Engineer: The target is the polymerase beta nucleotidyltransferase domain-containing protein from uncultured Candidatus Thioglobus sp.

Target sequence: MRISPEMRQYFKSACQNVEDKAFLFGSRANDSKRGGDIDVFILSNKHYDSDTVRTIRAKFMQKFGWQKLDLINWTFDEKNTFKDLVMDEAIEL

Starting nanobody, numbered sequentially along the chain: QVQLVETGGGLVQAGGSLRLSCVASGGTSRIDVMGWFRQAPGKERDFVAGISTGGGSTYYQDSVKGRFTISRDNAKNTVYLQMNSLKPEDTAVYYCKADVLSGEYGGLIEEVWGRGTLVTVSS

This is the structural model for those sequences.
Amino acid sequence: MRISPEMRQYFKSACQNVEDKAFLFGSRANDSKRGGDIDVFILSNKHYDSDTVRTIRAKFMQKFGWQKLDLINWTFDEKNTFKDLVMDEAIEL
Amino acid sequence: QVQLVETGGGLVQAGGSLRLSCVASGGTSRIDVMGWFRQAPGKERDFVAGISTGGGSTYYQDSVKGRFTISRDNAKNTVYLQMNSLKPEDTAVYYCKADVLSGEYGGLIEEVWGRGTLVTVSS
Repeated sequence: MRISPEMRQYFKSACQNVEDKAFLFGSRANDSKRGGDIDVFILSNKHYDSDTVRTIRAKFMQKFGWQKLDLINWTFDEKNTFKDLVMDEAIEL
Repeated sequence: QVQLVETGGGLVQAGGSLRLSCVASGGTSRIDVMGWFRQAPGKERDFVAGISTGGGSTYYQDSVKGRFTISRDNAKNTVYLQMNSLKPEDTAVYYCKADVLSGEYGGLIEEVWGRGTLVTVSS
């Protein structure tokens, strides 16, 4: 896993409810790559509203600078081909 | 899709000022962050400043803080970079960038870049 402890803690604290879980996927979940996008998803019982997701992104960039952040919110129960694909490689933060 | 056009580059003496403009068009409601990177000859493209569309949060590289100011005119879909107290080290091609939300997965970013505008600061 190739993110700083500070970034990891940020995404954990960005979860809106105690049961929510944050995951890293993509190139940063694989230690064999350097740099690249930061790819995170958060699982929750209900979808976050768009303002919540935008706020998480804005505060991330305020704290860590502007870099490409993919930030997806899914529900635990949601069925999604892309979600299924990334769950095999994802690392819980 | 989203297109970005920069203007305002040119030649200026050290200590001078320039104002860059970046006009966004196409799908602009999906833009999450806009701002500026620069590339000096022989160097990698480097972050300069950014502004988020929601809340107006601004972000600066440490070397430009206090000298550069990023701002946005929402009515014109335009982001400005006011560059004051310019130094020869600021010489670079300045690129406008937008992070655009991709609709399929609700949170993926598509990066969009302008063609760049040259800023030359003479000593």

All structures and binding changes here are computed rather than measured.

The binder's Ile109, in CDR3, rests against target Arg57 and Lys68, with a backbone hydrogen bond to Asp70. Would changing isoleucine 109 to glutamate strengthen binding?

Analyst: No, predicted binding weakens. The variant has no reliable placement on the target, so its contacts are unknown. An acid might seem suited to arginine and lysine, but their hydrocarbon stems may prefer a nonpolar neighbor.

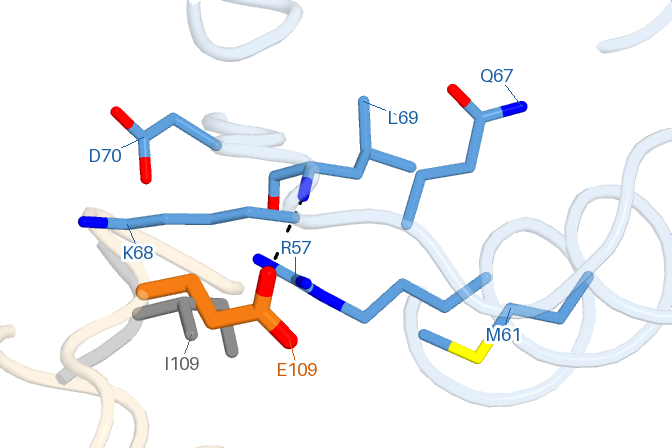
Isoleucine 109 to glutamate, with the old side chain gray, the new one orange, and target residues including Arg57, Lys68 and Asp70 blue. Dashes in these pictures mark polar contacts in a single prediction; the text goes by what most predictions agree on, which may be fewer bonds.

Engineer: In CDR1, Val33 contacts target Met61 and Trp66, and Gly35 grazes that tryptophan. Which way, if any, would valine 33 to isoleucine plus glycine 35 to phenylalanine move binding?

Analyst: Sharply downward in the prediction, leaving no trustworthy pose. The added bulk may crowd target Trp66, though neither edit can be blamed alone.

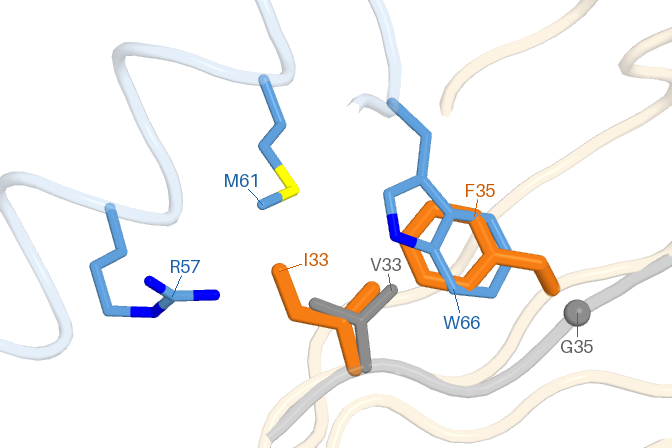
Valine 33 to isoleucine and glycine 35 to phenylalanine, laid onto the earlier pose beside target Arg57, Met61 and Trp66.

Engineer: The binder's Asp32 forms salt bridges with target Arg54 and Arg57, which its Leu101 only brushes. Does aspartate 32 to glutamate with leucine 101 to glutamate outperform the working design?

Analyst: It is predicted to underperform. Glu32 keeps both bridges, Glu101 finds no steady partner, and binder Thr53 loses its hydrogen bond to target Arg54. More negative charge near these arginines is apparently not enough.

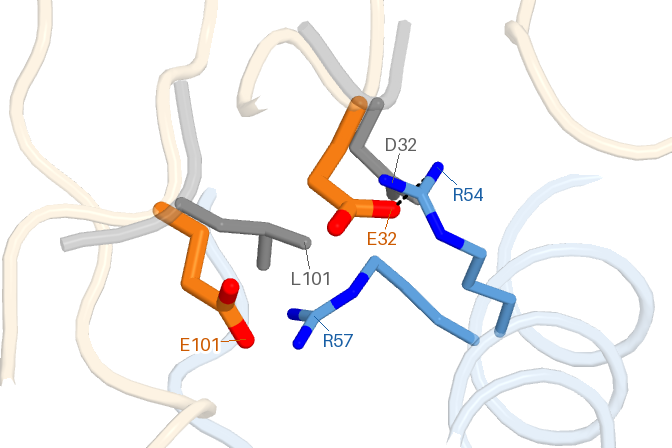
Aspartate 32 to glutamate and leucine 101 to glutamate, with target Arg54 and Arg57.

Engineer: Ser57, in CDR2, just reaches target Gln62. After serine 57 to tyrosine, how does the binder compare?

Analyst: It is predicted to bind better, so Tyr57 joins the working design. The ring lies against target Ala58, Lys59 and Gln62. Covering that helix surface probably outweighs losing the hydrogen bond from binder Thr53 to target Arg54.

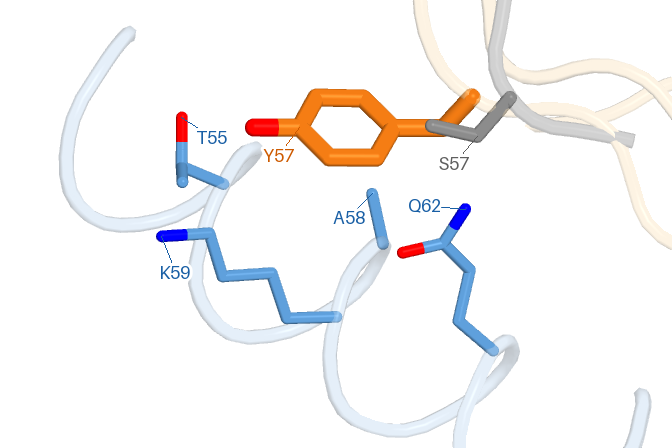
Serine 57 to tyrosine, with target Thr55, Ala58, Lys59 and Gln62.

Engineer: The binder's Gly35 lightly touches target Trp66. Is glycine 35 to glutamate affinity-enhancing, affinity-reducing or neutral?

Analyst: Strongly affinity-reducing, as modelled, and no dependable complex emerges. Together with the phenylalanine variant, this suggests there is little room for a side chain beside Trp66.

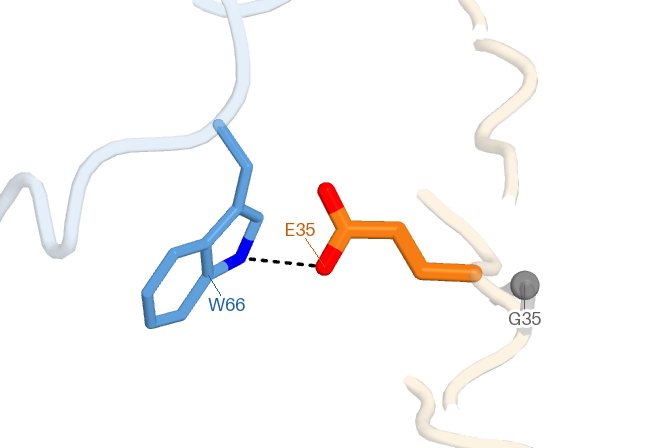
Glycine 35 to glutamate, with target Trp66.

Engineer: Leu101, in CDR3, skims target Arg54 and Arg57. Would leucine 101 to histidine make binding stronger?

Analyst: No, it is expected to become much weaker. Histidine skims the same arginines, and binder Asp99 even gains a salt bridge to target Arg57. The contacts don't explain this loss.

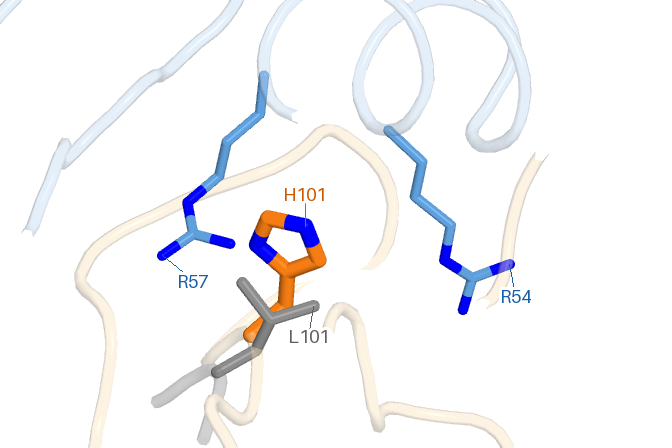
Leucine 101 to histidine, with target Arg54 and Arg57.

Engineer: The binder's Tyr57 covers target Ala58, Lys59 and Gln62, while its Ile109 leans on target Arg57 and Lys68. Where would tyrosine 57 to serine plus isoleucine 109 to serine take binding?

Analyst: Downward, by prediction. Ser57 only grazes Gln62, and Ser109 keeps just the backbone hydrogen bonds to target Lys68 and Asp70. Other CDR3 contacts shift, with Tyr105 leaving target Phe82 for His47 and Asn73. Lost packing at either edited position could be responsible.

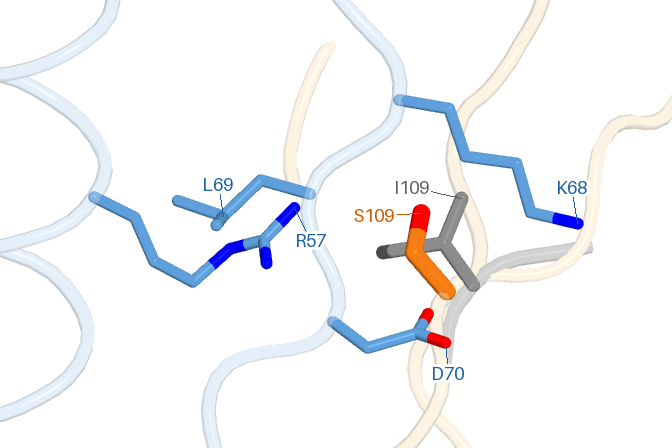
Isoleucine 109 to serine, with target Arg57, Lys68, Leu69 and Asp70.

Engineer: Take tyrosine 57 to glutamine alone, at the binder's contact with target Ala58, Lys59 and Gln62. Is it correct that this outperforms the working design?

Analyst: No, its computed binding falls short. Glutamine makes only glancing contact with Ala58 and Gln62. Like serine, it seems unable to match the broad face of a ring.

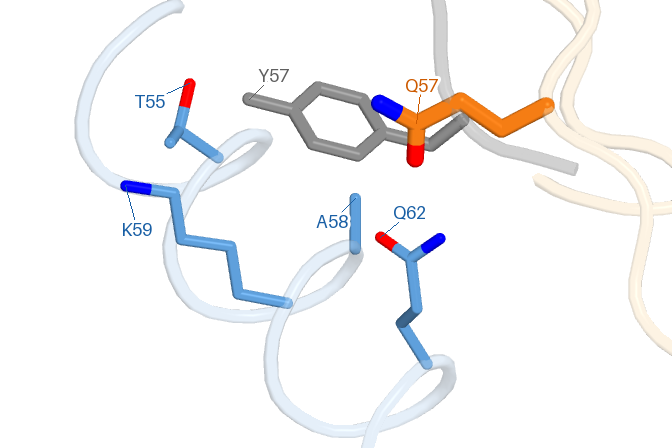
Tyrosine 57 to glutamine, with target Ala58, Lys59 and Gln62.

Engineer: Gly106, in CDR3, has no consistent target contact. How does the binder compare following glycine 106 to tyrosine?

Analyst: Predicted binding is comparable, so glycine stays. The tyrosine finds no lasting partner either, which may be why. Nearby, binder Glu104 gains a hydrogen bond to target Asn80, and binder Tyr105 trades target Phe82 for His47 and Glu78.

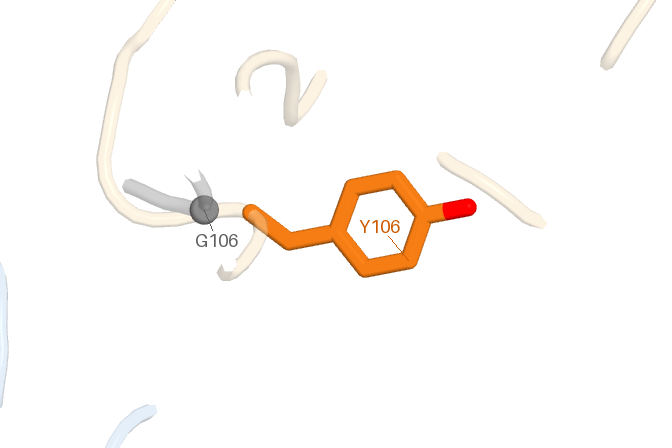
Glycine 106 to tyrosine, with no target residue close enough to be drawn.

Engineer: The binder's Gly35 and Thr58 make faint contact with target Trp66 and Gln62, respectively. How would you classify glycine 35 to methionine with threonine 58 to glutamine?

Analyst: As greatly reducing predicted affinity, with the binder's placement uncertain. The edit at 58 isn't isolated, but every variant replacing Gly35 has lost a reliable pose, which points to crowding there.

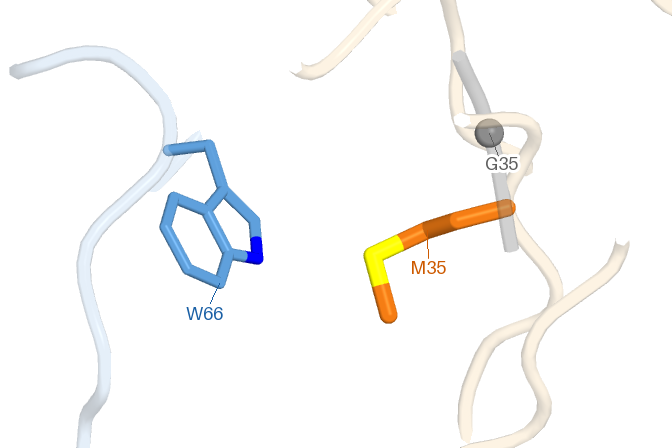
Glycine 35 to methionine, with target Trp66.

Engineer: In CDR3, Asp99 touches and hydrogen-bonds to target Trp66, and Tyr105 sits against target Asn80 and Phe82. Would aspartate 99 to tyrosine with tyrosine 105 to glutamine strengthen binding?

Analyst: Yes, predicted binding strengthens, and both edits carry forward. Tyr99 keeps the Trp66 interactions, extends along target Gln67 and Lys68, and hydrogen-bonds to the Lys68 backbone. Gln105 meets target Ile72. Fuller coverage of the Trp66 loop is a plausible reason, but the credit belongs to the pair.

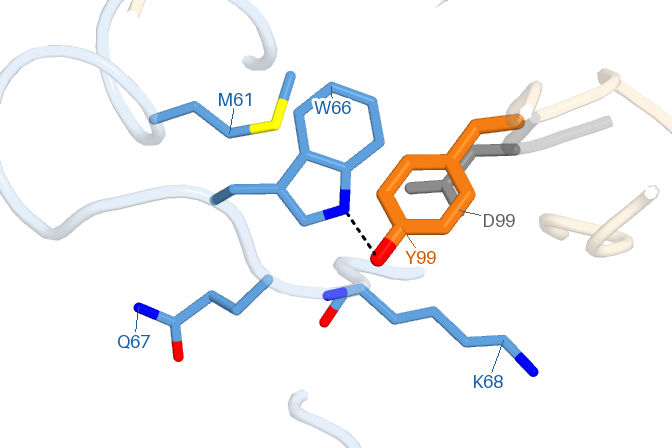
Aspartate 99 to tyrosine, with target Met61, Trp66, Gln67 and Lys68.

Engineer: Gly54, in CDR2, has no stable contact with the target. In what direction, if any, would glycine 54 to arginine move binding?

Analyst: It stays put in the prediction, and the edit is left out. The arginine forms a salt bridge with target Asp51 but also presses against target Arg54, which binder Leu101 now contacts too. Attraction and like-charge repulsion may cancel.

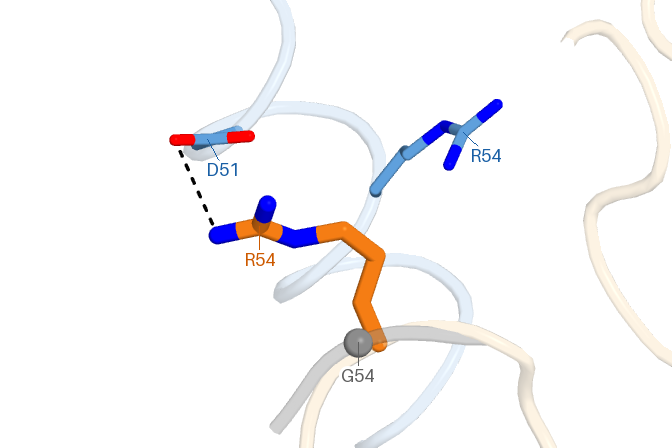
Glycine 54 to arginine, with target Asp51 and Arg54.

Engineer: Leu108, in CDR3, nestles against target Asp70 and Ile72. Does leucine 108 to isoleucine outperform the working design?

Analyst: No, the two are modelled as on par, so leucine remains. Isoleucine touches the same residues, and binder Gln105 adds a hydrogen bond to target Trp74. This strand seems to accept either aliphatic shape.

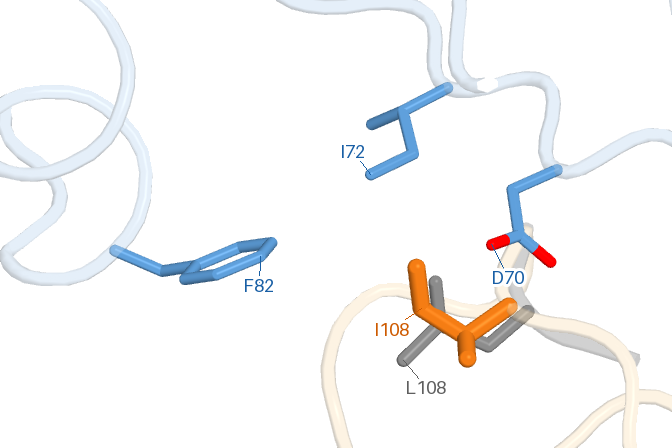
Leucine 108 to isoleucine, with target Asp70, Ile72 and Phe82.

Engineer: At that same contact with target Asp70 and Ile72, how does the binder fare after leucine 108 to tyrosine?

Analyst: It is predicted to bind worse. Tyrosine keeps Asp70 and reaches target Phe82, but gives up Ile72. The ring probably fits poorly where both smaller side chains sit comfortably.

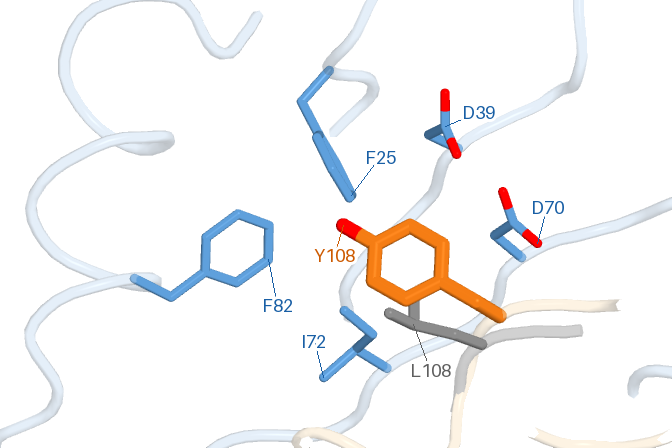
Leucine 108 to tyrosine, with target residues including Asp70, Ile72 and Phe82.

Engineer: In the working design, Leu101 has only a slight contact with target Arg57. Is leucine 101 to methionine enhancing, reducing or neutral?

Analyst: Affinity-enhancing, as computed, and Met101 is kept. It settles against target Arg54, while the backbone of binder Gly106 gains a hydrogen bond to target Arg57. A flexible, unbranched, nonpolar chain may follow the Arg54 stem better than leucine, histidine or glutamate does.

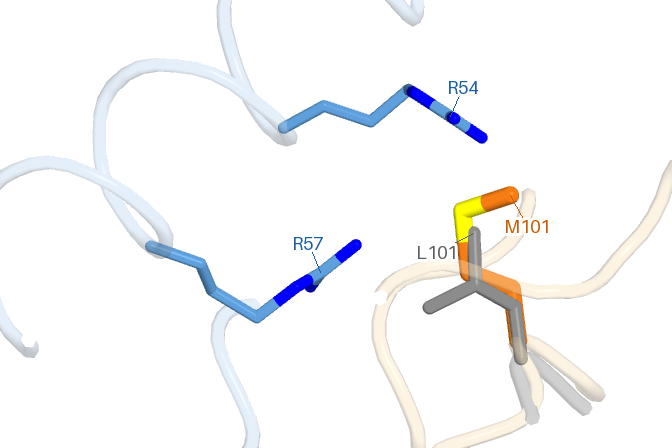
Leucine 101 to methionine, with target Arg54 and Arg57.

Engineer: Tyr59, in CDR2, lies against target Met61 and Gln62 and hydrogen-bonds to the backbone of Ala58. If the binder carried tyrosine 59 to phenylalanine, would it bind more strongly?

Analyst: No, it is predicted to bind far more weakly. The ring keeps Met61 and Gln62 and adds target Trp66, but the hydrogen bond disappears. Despite some gains elsewhere, binder Glu104 also loses its packing against target Ile72, Trp74 and Phe82. The hydroxyl may help set the whole binder's orientation.

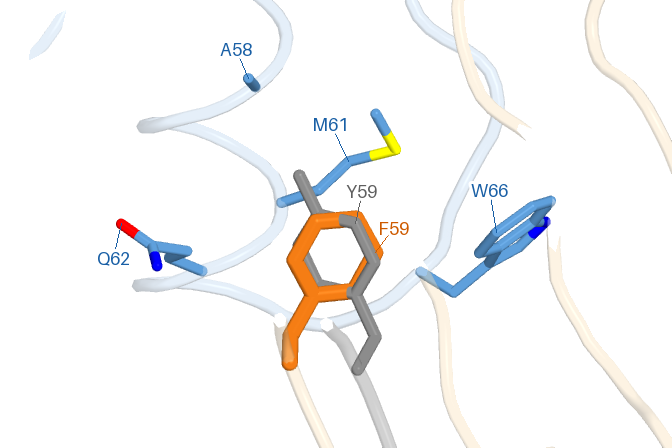
Tyrosine 59 to phenylalanine, with target Ala58, Met61, Gln62 and Trp66.

Engineer: The binder's Gly54 now grazes target Arg54. Its Glu104 contacts target Ile72, Trp74 and Phe82, with hydrogen bonds to Trp74 and Asn80. Which way would glycine 54 to arginine plus glutamate 104 to proline move binding?

Analyst: Neither way, by prediction, so the working design stands. Proline has no steady target contact, while the new arginine bridges to target Asp51. Target Arg54 also regains a salt bridge with binder Asp32 and a hydrogen bond with binder Thr53. Gains there may offset the loss at 104.

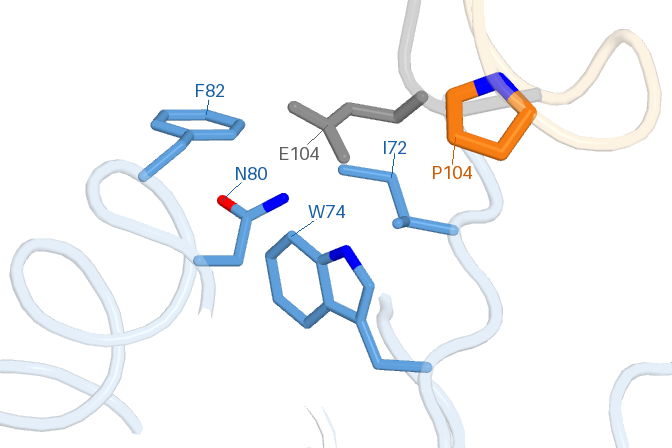
Glutamate 104 to proline, with target Ile72, Trp74, Asn80 and Phe82.

Engineer: The binder's Ile109 rests on target Arg57 and Lys68, and its backbone hydrogen-bonds to Lys68 and Asp70. Is it fair to say isoleucine 109 to tyrosine outperforms the working design?

Analyst: No, it is predicted to underperform by a wide margin, with no convincing bound arrangement. The ring may be too large to let the neighboring backbones meet.

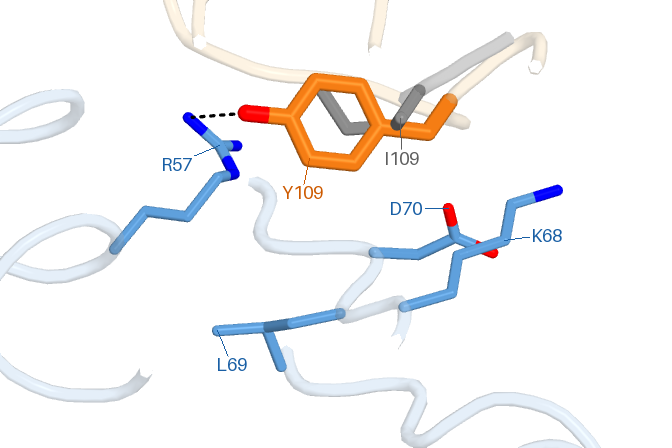
Isoleucine 109 to tyrosine, with target Arg57, Lys68, Leu69 and Asp70.

Engineer: Starting from those same contacts with target Arg57, Lys68 and Asp70, how would you classify isoleucine 109 to valine?

Analyst: Strongly affinity-reducing in the prediction. Valine keeps the Lys68 packing and the Asp70 bond, but loses Arg57 and the backbone bond to Lys68. Binder Glu104 also lets go of target Ile72 and Trp74. Isoleucine's particular shape seems to matter, though size alone can't explain why the serine variant, in an earlier design, suffers less.

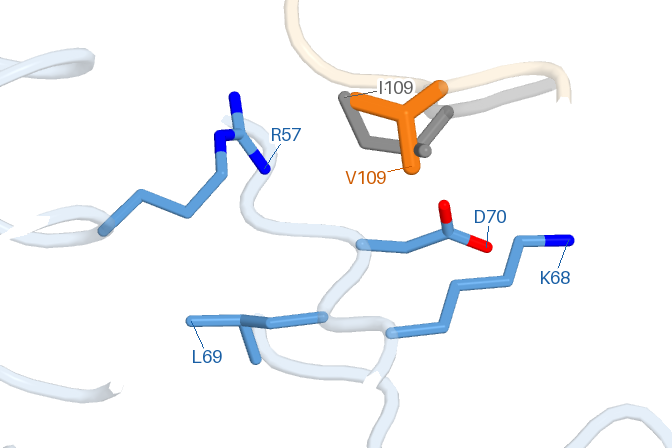
Isoleucine 109 to valine, with target Arg57, Lys68, Leu69 and Asp70.

Engineer: Which design comes out best overall?

Analyst: The one carrying serine 57 to tyrosine, aspartate 99 to tyrosine, leucine 101 to methionine and tyrosine 105 to glutamine. It is predicted to bind far better than the starting nanobody, and its interface is modelled with confidence.

Its sequence is: QVQLVETGGGLVQAGGSLRLSCVASGGTSRIDVMGWFRQAPGKERDFVAGISTGGGYTYYQDSVKGRFTISRDNAKNTVYLQMNSLKPEDTAVYYCKAYVMSGEQGGLIEEVWGRGTLVTVSS

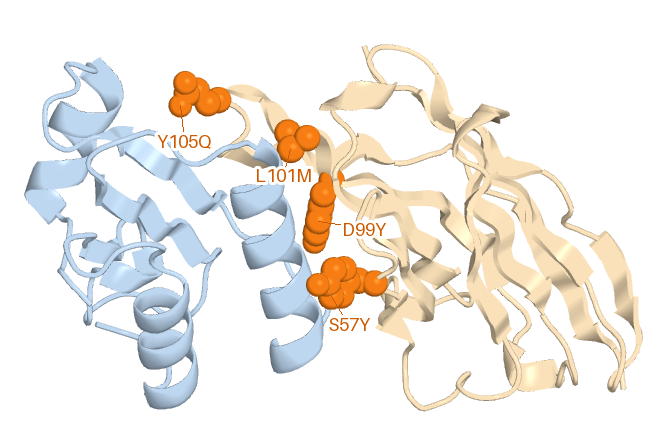
The whole final complex, with the target pale blue, the binder pale orange, and side chains that differ from the start as orange spheres.

Engineer: What does this target want from a binder?

Analyst: The predictions favor a close, largely nonpolar enclosure for target Trp66, built from binder Val33, framework Phe37 and Phe47, and Tyr99, whose benefit is seen only together with Gln105. Along the target helix from Ala58 to Gln62, they favor tyrosines at binder positions 57 and 59, apparently for the broad ring at 57 and the hydroxyl at 59.

In CDR3, Gly107 pairs backbones with target Leu71, position 108 takes leucine or isoleucine, and isoleucine is preferred over everything tried at 109. Target Arg54 is met by the binder's flexible Met101, and target Arg57 by a salt bridge from binder Asp32.

The predictions argue against replacing binder Gly35 or Ile109, removing the hydroxyl at 59, or placing tyrosine at 108 or histidine at 101. Added charge brings no predicted gain in these variants, even when it forms a salt bridge, so the favored side chains are those that fit the surface closely while preserving hydrogen bonds to the target's backbone.